The target is an iron transporter from Pseudomonadota.

Target sequence: MKTSTRAFTAAAMLTGSLVLAGHAIAGEVVVGEPVEKHGMEIGAVYLQPVMMTPELPGMGEKDIHLEADIAALPGNNNGAGAWVPYLGITFTLTKDGSDWSRTGAFMPMVASDGPHYGANIKLDGPGKYHVVYHIDPPPYQGFYRHKDKETGVGKWWVPFDVEWDFAYVGTGKKGGY

Starting minibinder sequence: MLYEKTKEAFESFVENGGDAEYFKGFKYNMLYYISDYFNKKNLNFTLEELKKAYEIFYKFVEEYLEEQSQ

In silico complex, binder last:
Amino acid sequence: MKTSTRAFTAAAMLTGSLVLAGHAIAGEVVVGEPVEKHGMEIGAVYLQPVMMTPELPGMGEKDIHLEADIAALPGNNNGAGAWVPYLGITFTLTKDGSDWSRTGAFMPMVASDGPHYGANIKLDGPGKYHVVYHIDPPPYQGFYRHKDKETGVGKWWVPFDVEWDFAYVGTGKKGGY
Amino acid sequence: MLYEKTKEAFESFVENGGDAEYFKGFKYNMLYYISDYFNKKNLNFTLEELKKAYEIFYKFVEEYLEEQSQ
């Protein structure tokens, strides 16, 4: 018995729809083009707010899950392609044409596609936003490095910022999440 | 008043059943909670004020945990 419309739709999708543009487009919205700094590729995306644990009391409603996606480039202490742990990341958000401003912190976490830094954030409605990520190096969070000749790695860098402008179109709108 | 708002943030955490041991780990645990509290209260604050609030909040956490151990 193979008369279920959803079953046939799934089978039809297997015949060539596995690469439907919808799968490649759905989910994350790019906040800004990746920036290369201090041996890292640093990107920013957002998606819908996510359920996270540990759960904290009193967390209010949010509009997005904002992410800092950080990957090691060749020459980074963590080795090319690795996720960079123990970063301390805060952010500042402003909205064009408004005195609205928010500052917050990212937490490290892991999702089905791997580890990242992120936070659920309440925005001030649709509009154009400016975001700055303030990035502290791993030793500020107690991350050690070897420094001997045989196994050592190079010095860490000093805190730095990266920034982007992006548009938020609101919940449920096409092109949003 | 940064001190008073930071005190309110800590008191709210405990009143809502939070486990202050959460804050003993990663430094950014406090920054994360404090900033969310201020943001939902529509308080404008700078990064420097958030760092100052961290120092204040940390003392409340220490005092609370010491009281619990007695």
């Amino acid at each position: 018995m193979k008369t279920s419309t959803r079953a046939f739709t799934a089978a039809a999708m297997l015949t060539g729809s596995l690469v439907l543009a919808g799968h490649a487009i759905a989910g994350e919205v790019v906040v800004g083009e990746p920036v290369e700094k201090h041996g890292m590729e640093i990107g920013a995306v957002y998606l819908q707010p996510v359920m996270m644990t540990p759960e904290l009391p009193g967390m209010g409603e949010k509009d997005i899950h904002l992410e800092a996606d950080i990957a090691a480039l060749p020459g980074n202490n963590n080795g090319a392609g690795a996720w960079v742990p123990y970063l301390g990341i805060t952010f500042t958000l402003t909205k064009d044409g408004s005195d609205w401003s928010r500052t917050g912190a990212f937490m490290p976490m892991v999702a089905s596609d791997g580890p990242h830094y992120g936070a659920n954030i309440k925005l001030d409605g649709p509009g154009k936003y400016h975001v700055v990520y303030h990035i502290d190096p791993p030793p500020y969070q107690g991350f050690y490095r070897h420094k001997d000749k045989e196994t050592g790695v190079g010095k860490w860098w000093v805190p730095f910022d990266v920034e982007w402008d992006f548009a938020y179109v609101g919940t449920g709108k096409k092109g949003g999440y | 008043m940064l001190y008073e708002k930071t005190k309110e943030a800590f008191e709210s955490f405990v009143e809502n059943g939070g486990d202050a041991e959460y804050f003993k780990g990663f430094k950014y645990n406090m920054l994360y909670y404090i900033s969310d509290y201020f943001n939902k209260k529509n308080l404008n604050f700078t990064l420097e004020e958030l760092k100052k609030a961290y120092e204040i909040f940390y003392k409340f956490v220490e005092e609370y945990l010491e009281e619990q151990s007695q």

All structures and binding effects here are computational predictions, not experimental measurements.

## Candidate 1: F13L/Y28L

For the binder carrying F13L/Y28L, predicted association is strongly disfavored relative to the starting design. Originally, binder Phe13 in helix 1 rests on target Pro57, while binder Tyr28 in helix 3 lies against target Gly88, Ile89 and Gln141 and hydrogen-bonds to Asp136. Leucine offers neither a ring nor a hydroxyl, but the variant has no reliable bound structure, and the two mutations cannot be judged separately. The starting design remains the current lead.

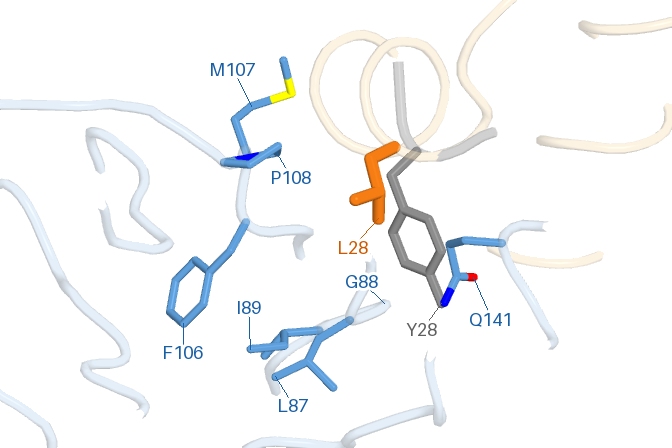
Y28L near target Gly88, Ile89 and Gln141, with the old side chain gray, the new one orange and target residues blue. Only one of the repeated predictions is pictured each time, with dashes for its possible hydrogen bonds; only those that persist from model to model count as bonds in the text.

## Candidate 2: L31Q

The L31Q variant, modelled with the target, appears to be a weaker binder. Binder Leu31 in helix 3 only grazes target Ala105, and the mutant cannot be placed with confidence. A polar amide may suit this nonpolar spot poorly, though so slight a contact explains little.

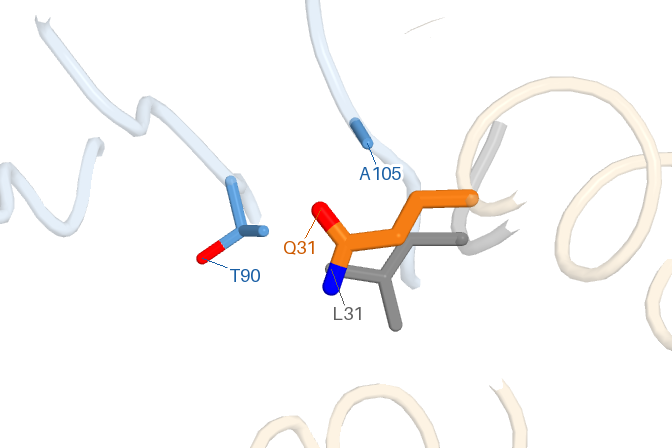
L31Q with target Thr90 and Ala105.

## Candidate 3: S35D

The expected effect of S35D is weaker binding. Binder Ser35 in helix 3 sits against target Gly104, close to the backbone of a strand. No dependable pose emerges with aspartate, whose greater size and charge may be hard to accommodate there.

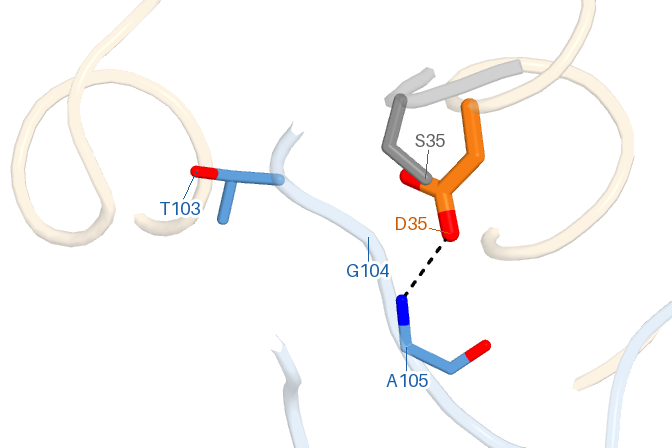
S35D with target Thr103, Gly104 and Ala105.

## Candidate 4: Y32F/S35D

In the Y32F/S35D variant, the binder's computed hold on the target is much weaker. Binder Tyr32 in helix 3 normally nestles among target Leu56, Met59 and Met107; the mutant's placement is uncertain. Because the pair fares worse than S35D alone, the tyrosine hydroxyl probably contributes something that the bare ring cannot.

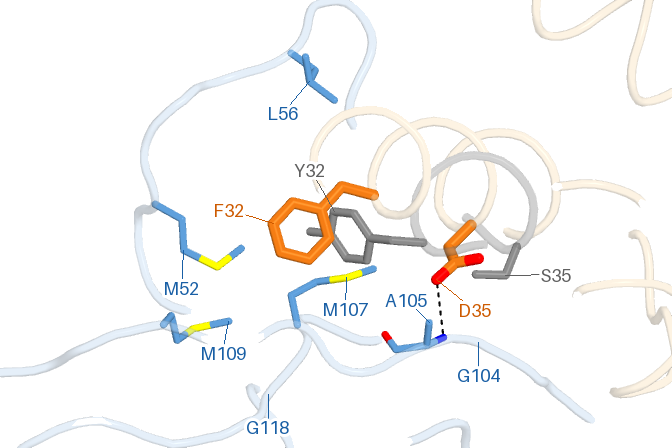
Y32F/S35D with target Leu56, Gly104, Ala105 and Met107.

## Candidate 5: L47I

Modelling suggests that with L47I the binder gains a great deal of affinity. Binder Leu47 in helix 4 touches target Thr90 and His134; isoleucine keeps both and adds Phe91 and Thr92. The two side chains are isomers, so branching nearer the backbone probably fits this strand surface better.

Elsewhere, binder Phe23 gains target Leu56, and binder Tyr28 gains target Met107 and a hydrogen bond to the Leu87 backbone, while binder Asn16, Tyr22 and Phe26 give up some packing. This candidate becomes the current lead.

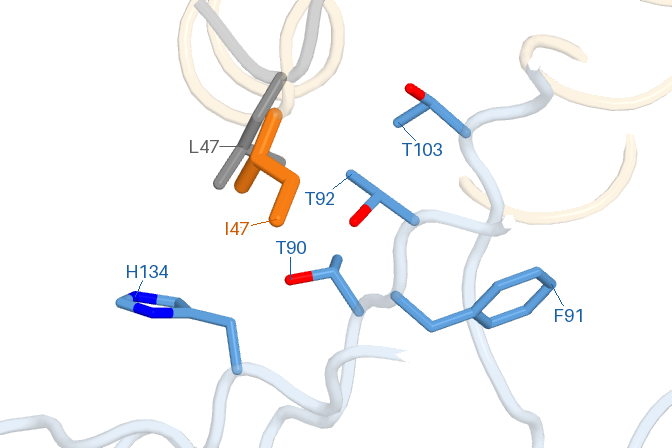
L47I with target Thr90, Phe91, Thr92 and His134.

## Candidate 6: S35N

With S35N, predicted association is strongly disfavored relative to the current lead. Binder Ser35 lies against target Gly104, whereas the asparagine variant yields no trustworthy complex. Asparagine is neutral and about as large as aspartate, which suggests that bulk is a problem even without charge.

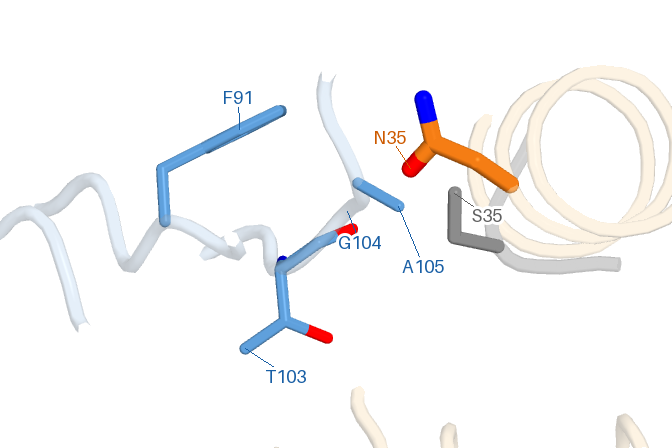
S35N with target Phe91, Thr103, Gly104 and Ala105.

## Candidate 7: S35G

Modelled in the complex, the S35G variant seems a weaker binder. Glycine loses serine's contact with target Gly104 and only brushes Thr103. Binder Phe23 and Tyr33 also lose packing on the target loop spanning Leu56 to Met59, although binder Tyr22 and Leu50 gain contacts. Smaller is not necessarily better: glycine may leave a gap and loosen helix 3.

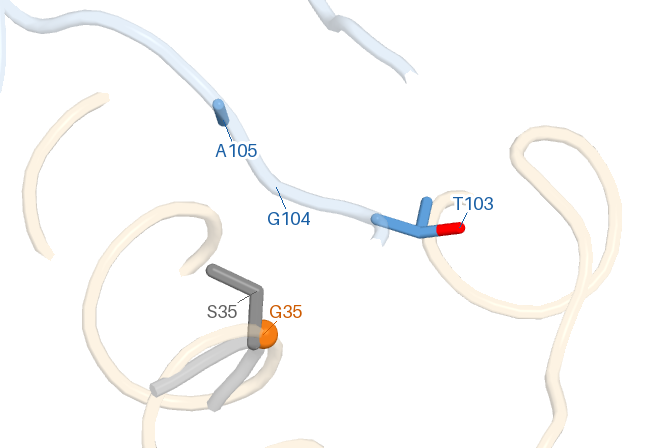
S35G with target Thr103, Gly104 and Ala105.

## Candidate 8: N44K/K51N

The predicted effect of N44K/K51N is that binding gets stronger. Binder Asn44, in a loop, scarcely reaches target Ser101; the longer lysine hydrogen-bonds to the backbone of target Asp99, despite the like charge of nearby Arg102. In helix 4, binder Lys51 gives up a salt bridge to target Asp136, and its replacement makes no lasting contact.

Binder Asn16 also regains target Pro57, and binder Tyr28 shifts toward target Gly88 and Gln141. Either mutation could be responsible, and both pass into the current lead.

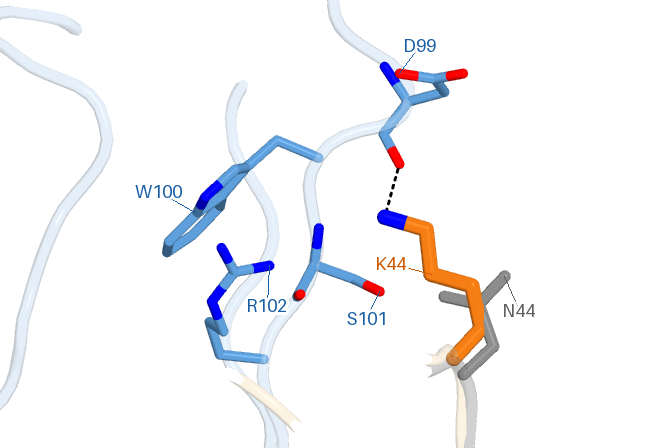
N44K with target Asp99, Trp100, Ser101 and Arg102.

## Candidate 9: I47Y

In the I47Y variant, the binder's modelled hold is much weaker. Tyrosine retains target Thr90 and His134 but loses Phe91 and Thr92. Its large, flat ring apparently cannot follow the surface as the compact isoleucine does.

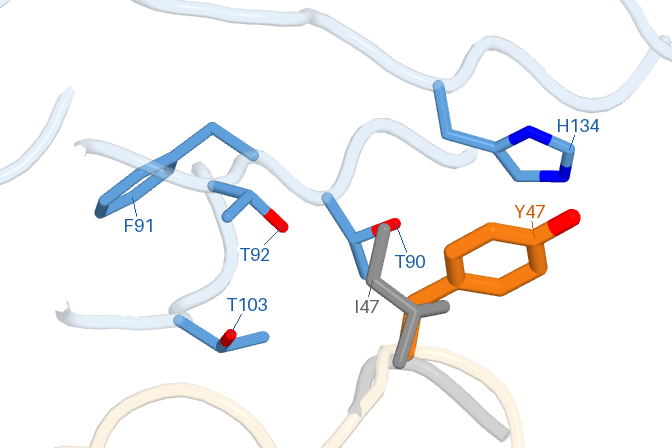
I47Y with target Thr90, Phe91, Thr92 and His134.

## Candidate 10: S35A/I47L

Modelling suggests that with S35A/I47L the binder loses affinity. Binder residue 35 only skims the target as either serine or alanine. Binder Leu47 contacts target Thr90, Thr92, Thr103 and His134 but misses Phe91. This agrees with the earlier preference for isoleucine, although the effect of alanine remains unresolved.

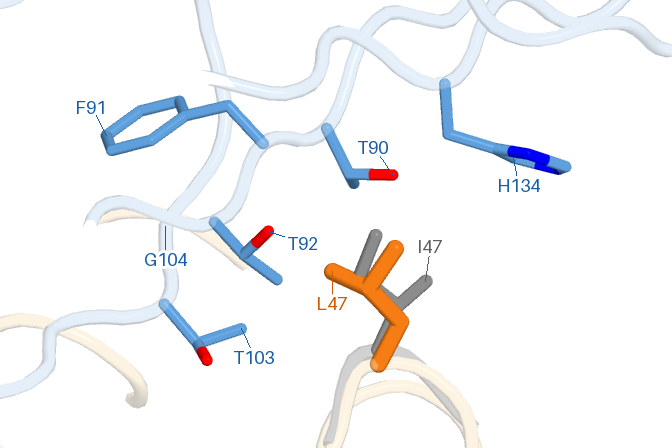
I47L with target Thr90, Phe91, Thr92, Thr103 and His134.

## Candidate 11: K40E

For the binder carrying K40E, computed association is on par with the current lead. Binder Lys40 in helix 3 hydrogen-bonds to the backbone of target Gly58, whereas glutamate forms a salt bridge with target Lys62. One polar interaction seems to compensate for the other, and the lead is unchanged.

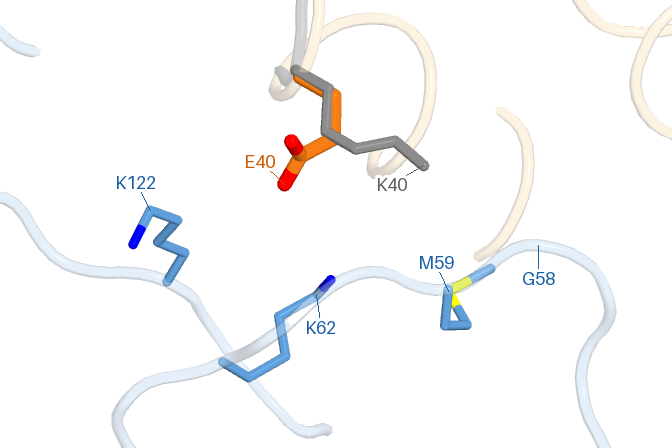
K40E with target Gly58, Met59, Lys62 and Lys122.

## Candidate 12: N29A/K40E

The N29A/K40E variant, modelled with the target, appears to be a stronger binder. Binder residue 29 in helix 3 touches target Met107 both before and after, while binder Glu40 now only grazes target Lys62 and Lys122. Since K40E alone makes little difference, the gain points to N29A, at least in this pairing. Alanine favors helices and may be a better neighbor for nonpolar methionine. Both mutations join the current lead.

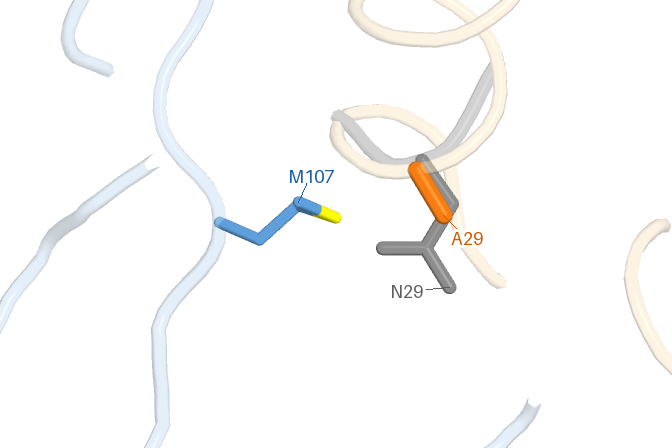
N29A with target Met107.

## Candidate 13: Y33M

The expected effect of Y33M is much weaker binding. Binder Tyr33 in helix 3 covers target Leu56, Pro57 and Met59, and so does methionine, so the contacts do not explain the loss. A rigid ring may support this target loop better than a flexible chain.

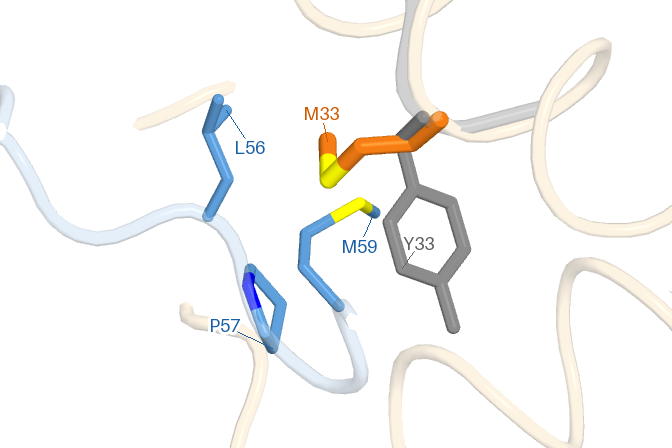
Y33M with target Leu56, Pro57 and Met59.

## Candidate 14: F23M/Y32R

In the F23M/Y32R variant, the binder's predicted hold is far weaker. Binder Phe23 in helix 2 rests on target Pro54 and Leu56, whereas methionine hardly reaches Leu56. In the current lead, binder Tyr32 contacts target Leu56, Met59, Met107 and Ala119 and hydrogen-bonds to the Asn120 backbone; arginine meets only Met52 and Leu56. Binder Tyr33 also loses target Leu56. Lost aromatic packing and a charge in a nonpolar patch are both plausible causes.

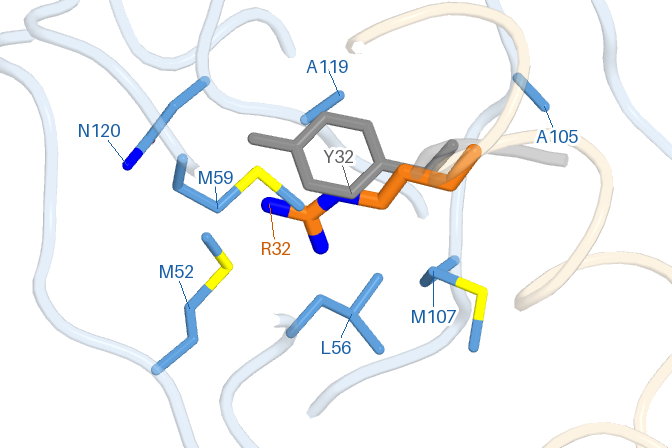
Y32R with target Met52, Leu56, Met59, Met107 and Asn120.

## Candidate 15: Y32H/L50M

Modelling suggests that with Y32H/L50M the binder loses affinity. Binder His32 keeps target Met59 and Met107 and hydrogen-bonds to the Ala105 backbone, but loses Leu56, Ala119 and the bond to Asn120. Binder Tyr33 loses target Met59. In helix 4, binder Met50 adds target Thr90 and Thr103 to leucine's contact with Gly104. Histidine's shorter reach may outweigh these additions, but neither mutation is tested alone.

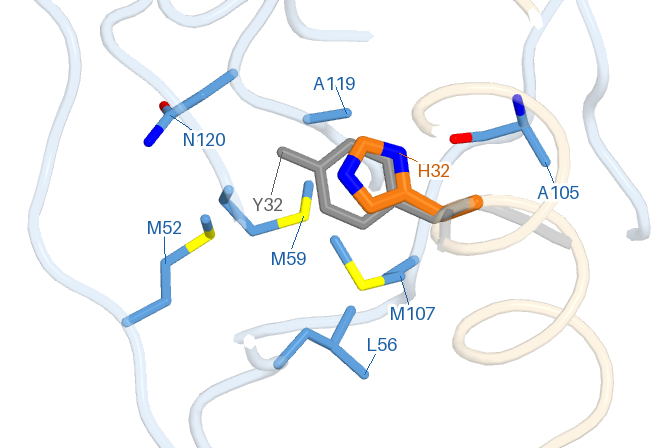
Y32H with target Leu56, Met59, Ala105, Met107 and Asn120.

## What the target favors

The best design is candidate 12, which carries N29A/K40E/N44K/L47I/K51N and is predicted to bind far better than the starting design.

Final sequence: MLYEKTKEAFESFVENGGDAEYFKGFKYAMLYYISDYFNEKNLKFTIEELNKAYEIFYKFVEEYLEEQSQ

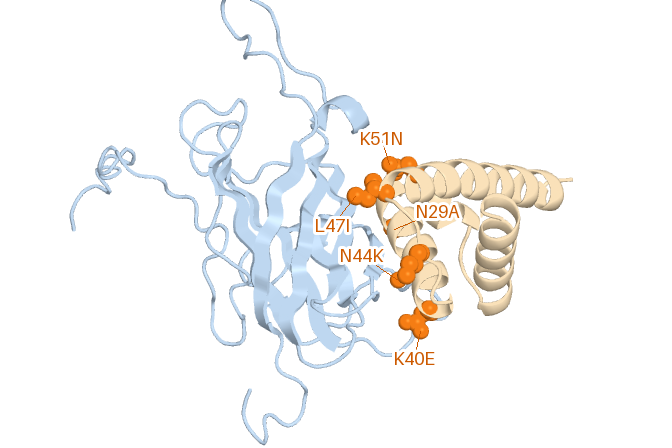
The final complex, with the target pale blue, the binder pale orange and side chains that differ from the start shown as orange spheres.

The predictions favor aromatic side chains against the target's nonpolar loop residues Pro54, Leu56, Pro57 and Met59. Binder Tyr32 and Tyr33 have the clearest support, with Phe13, Tyr22 and Phe23 completing the patch. On the target's strands, they favor isoleucine at binder position 47, the only residue tried there that reaches target Phe91. They also prefer a small alanine at binder position 29, beside target Met107, and serine at binder position 35, near target Gly104.

Polar contacts accompany this packing: binder Asp36 pairs with target Lys62, binder Asn39 and Phe45 hydrogen-bond to target Thr103, and binder Lys44 reaches target Asp99 and Ser101, though none is tested alone. Binder position 40 accepts either lysine or glutamate.

In the binder, the predictions argue against replacing the interface aromatics, against glutamine at position 31, against aspartate, asparagine or glycine at position 35, and against leucine or tyrosine at position 47.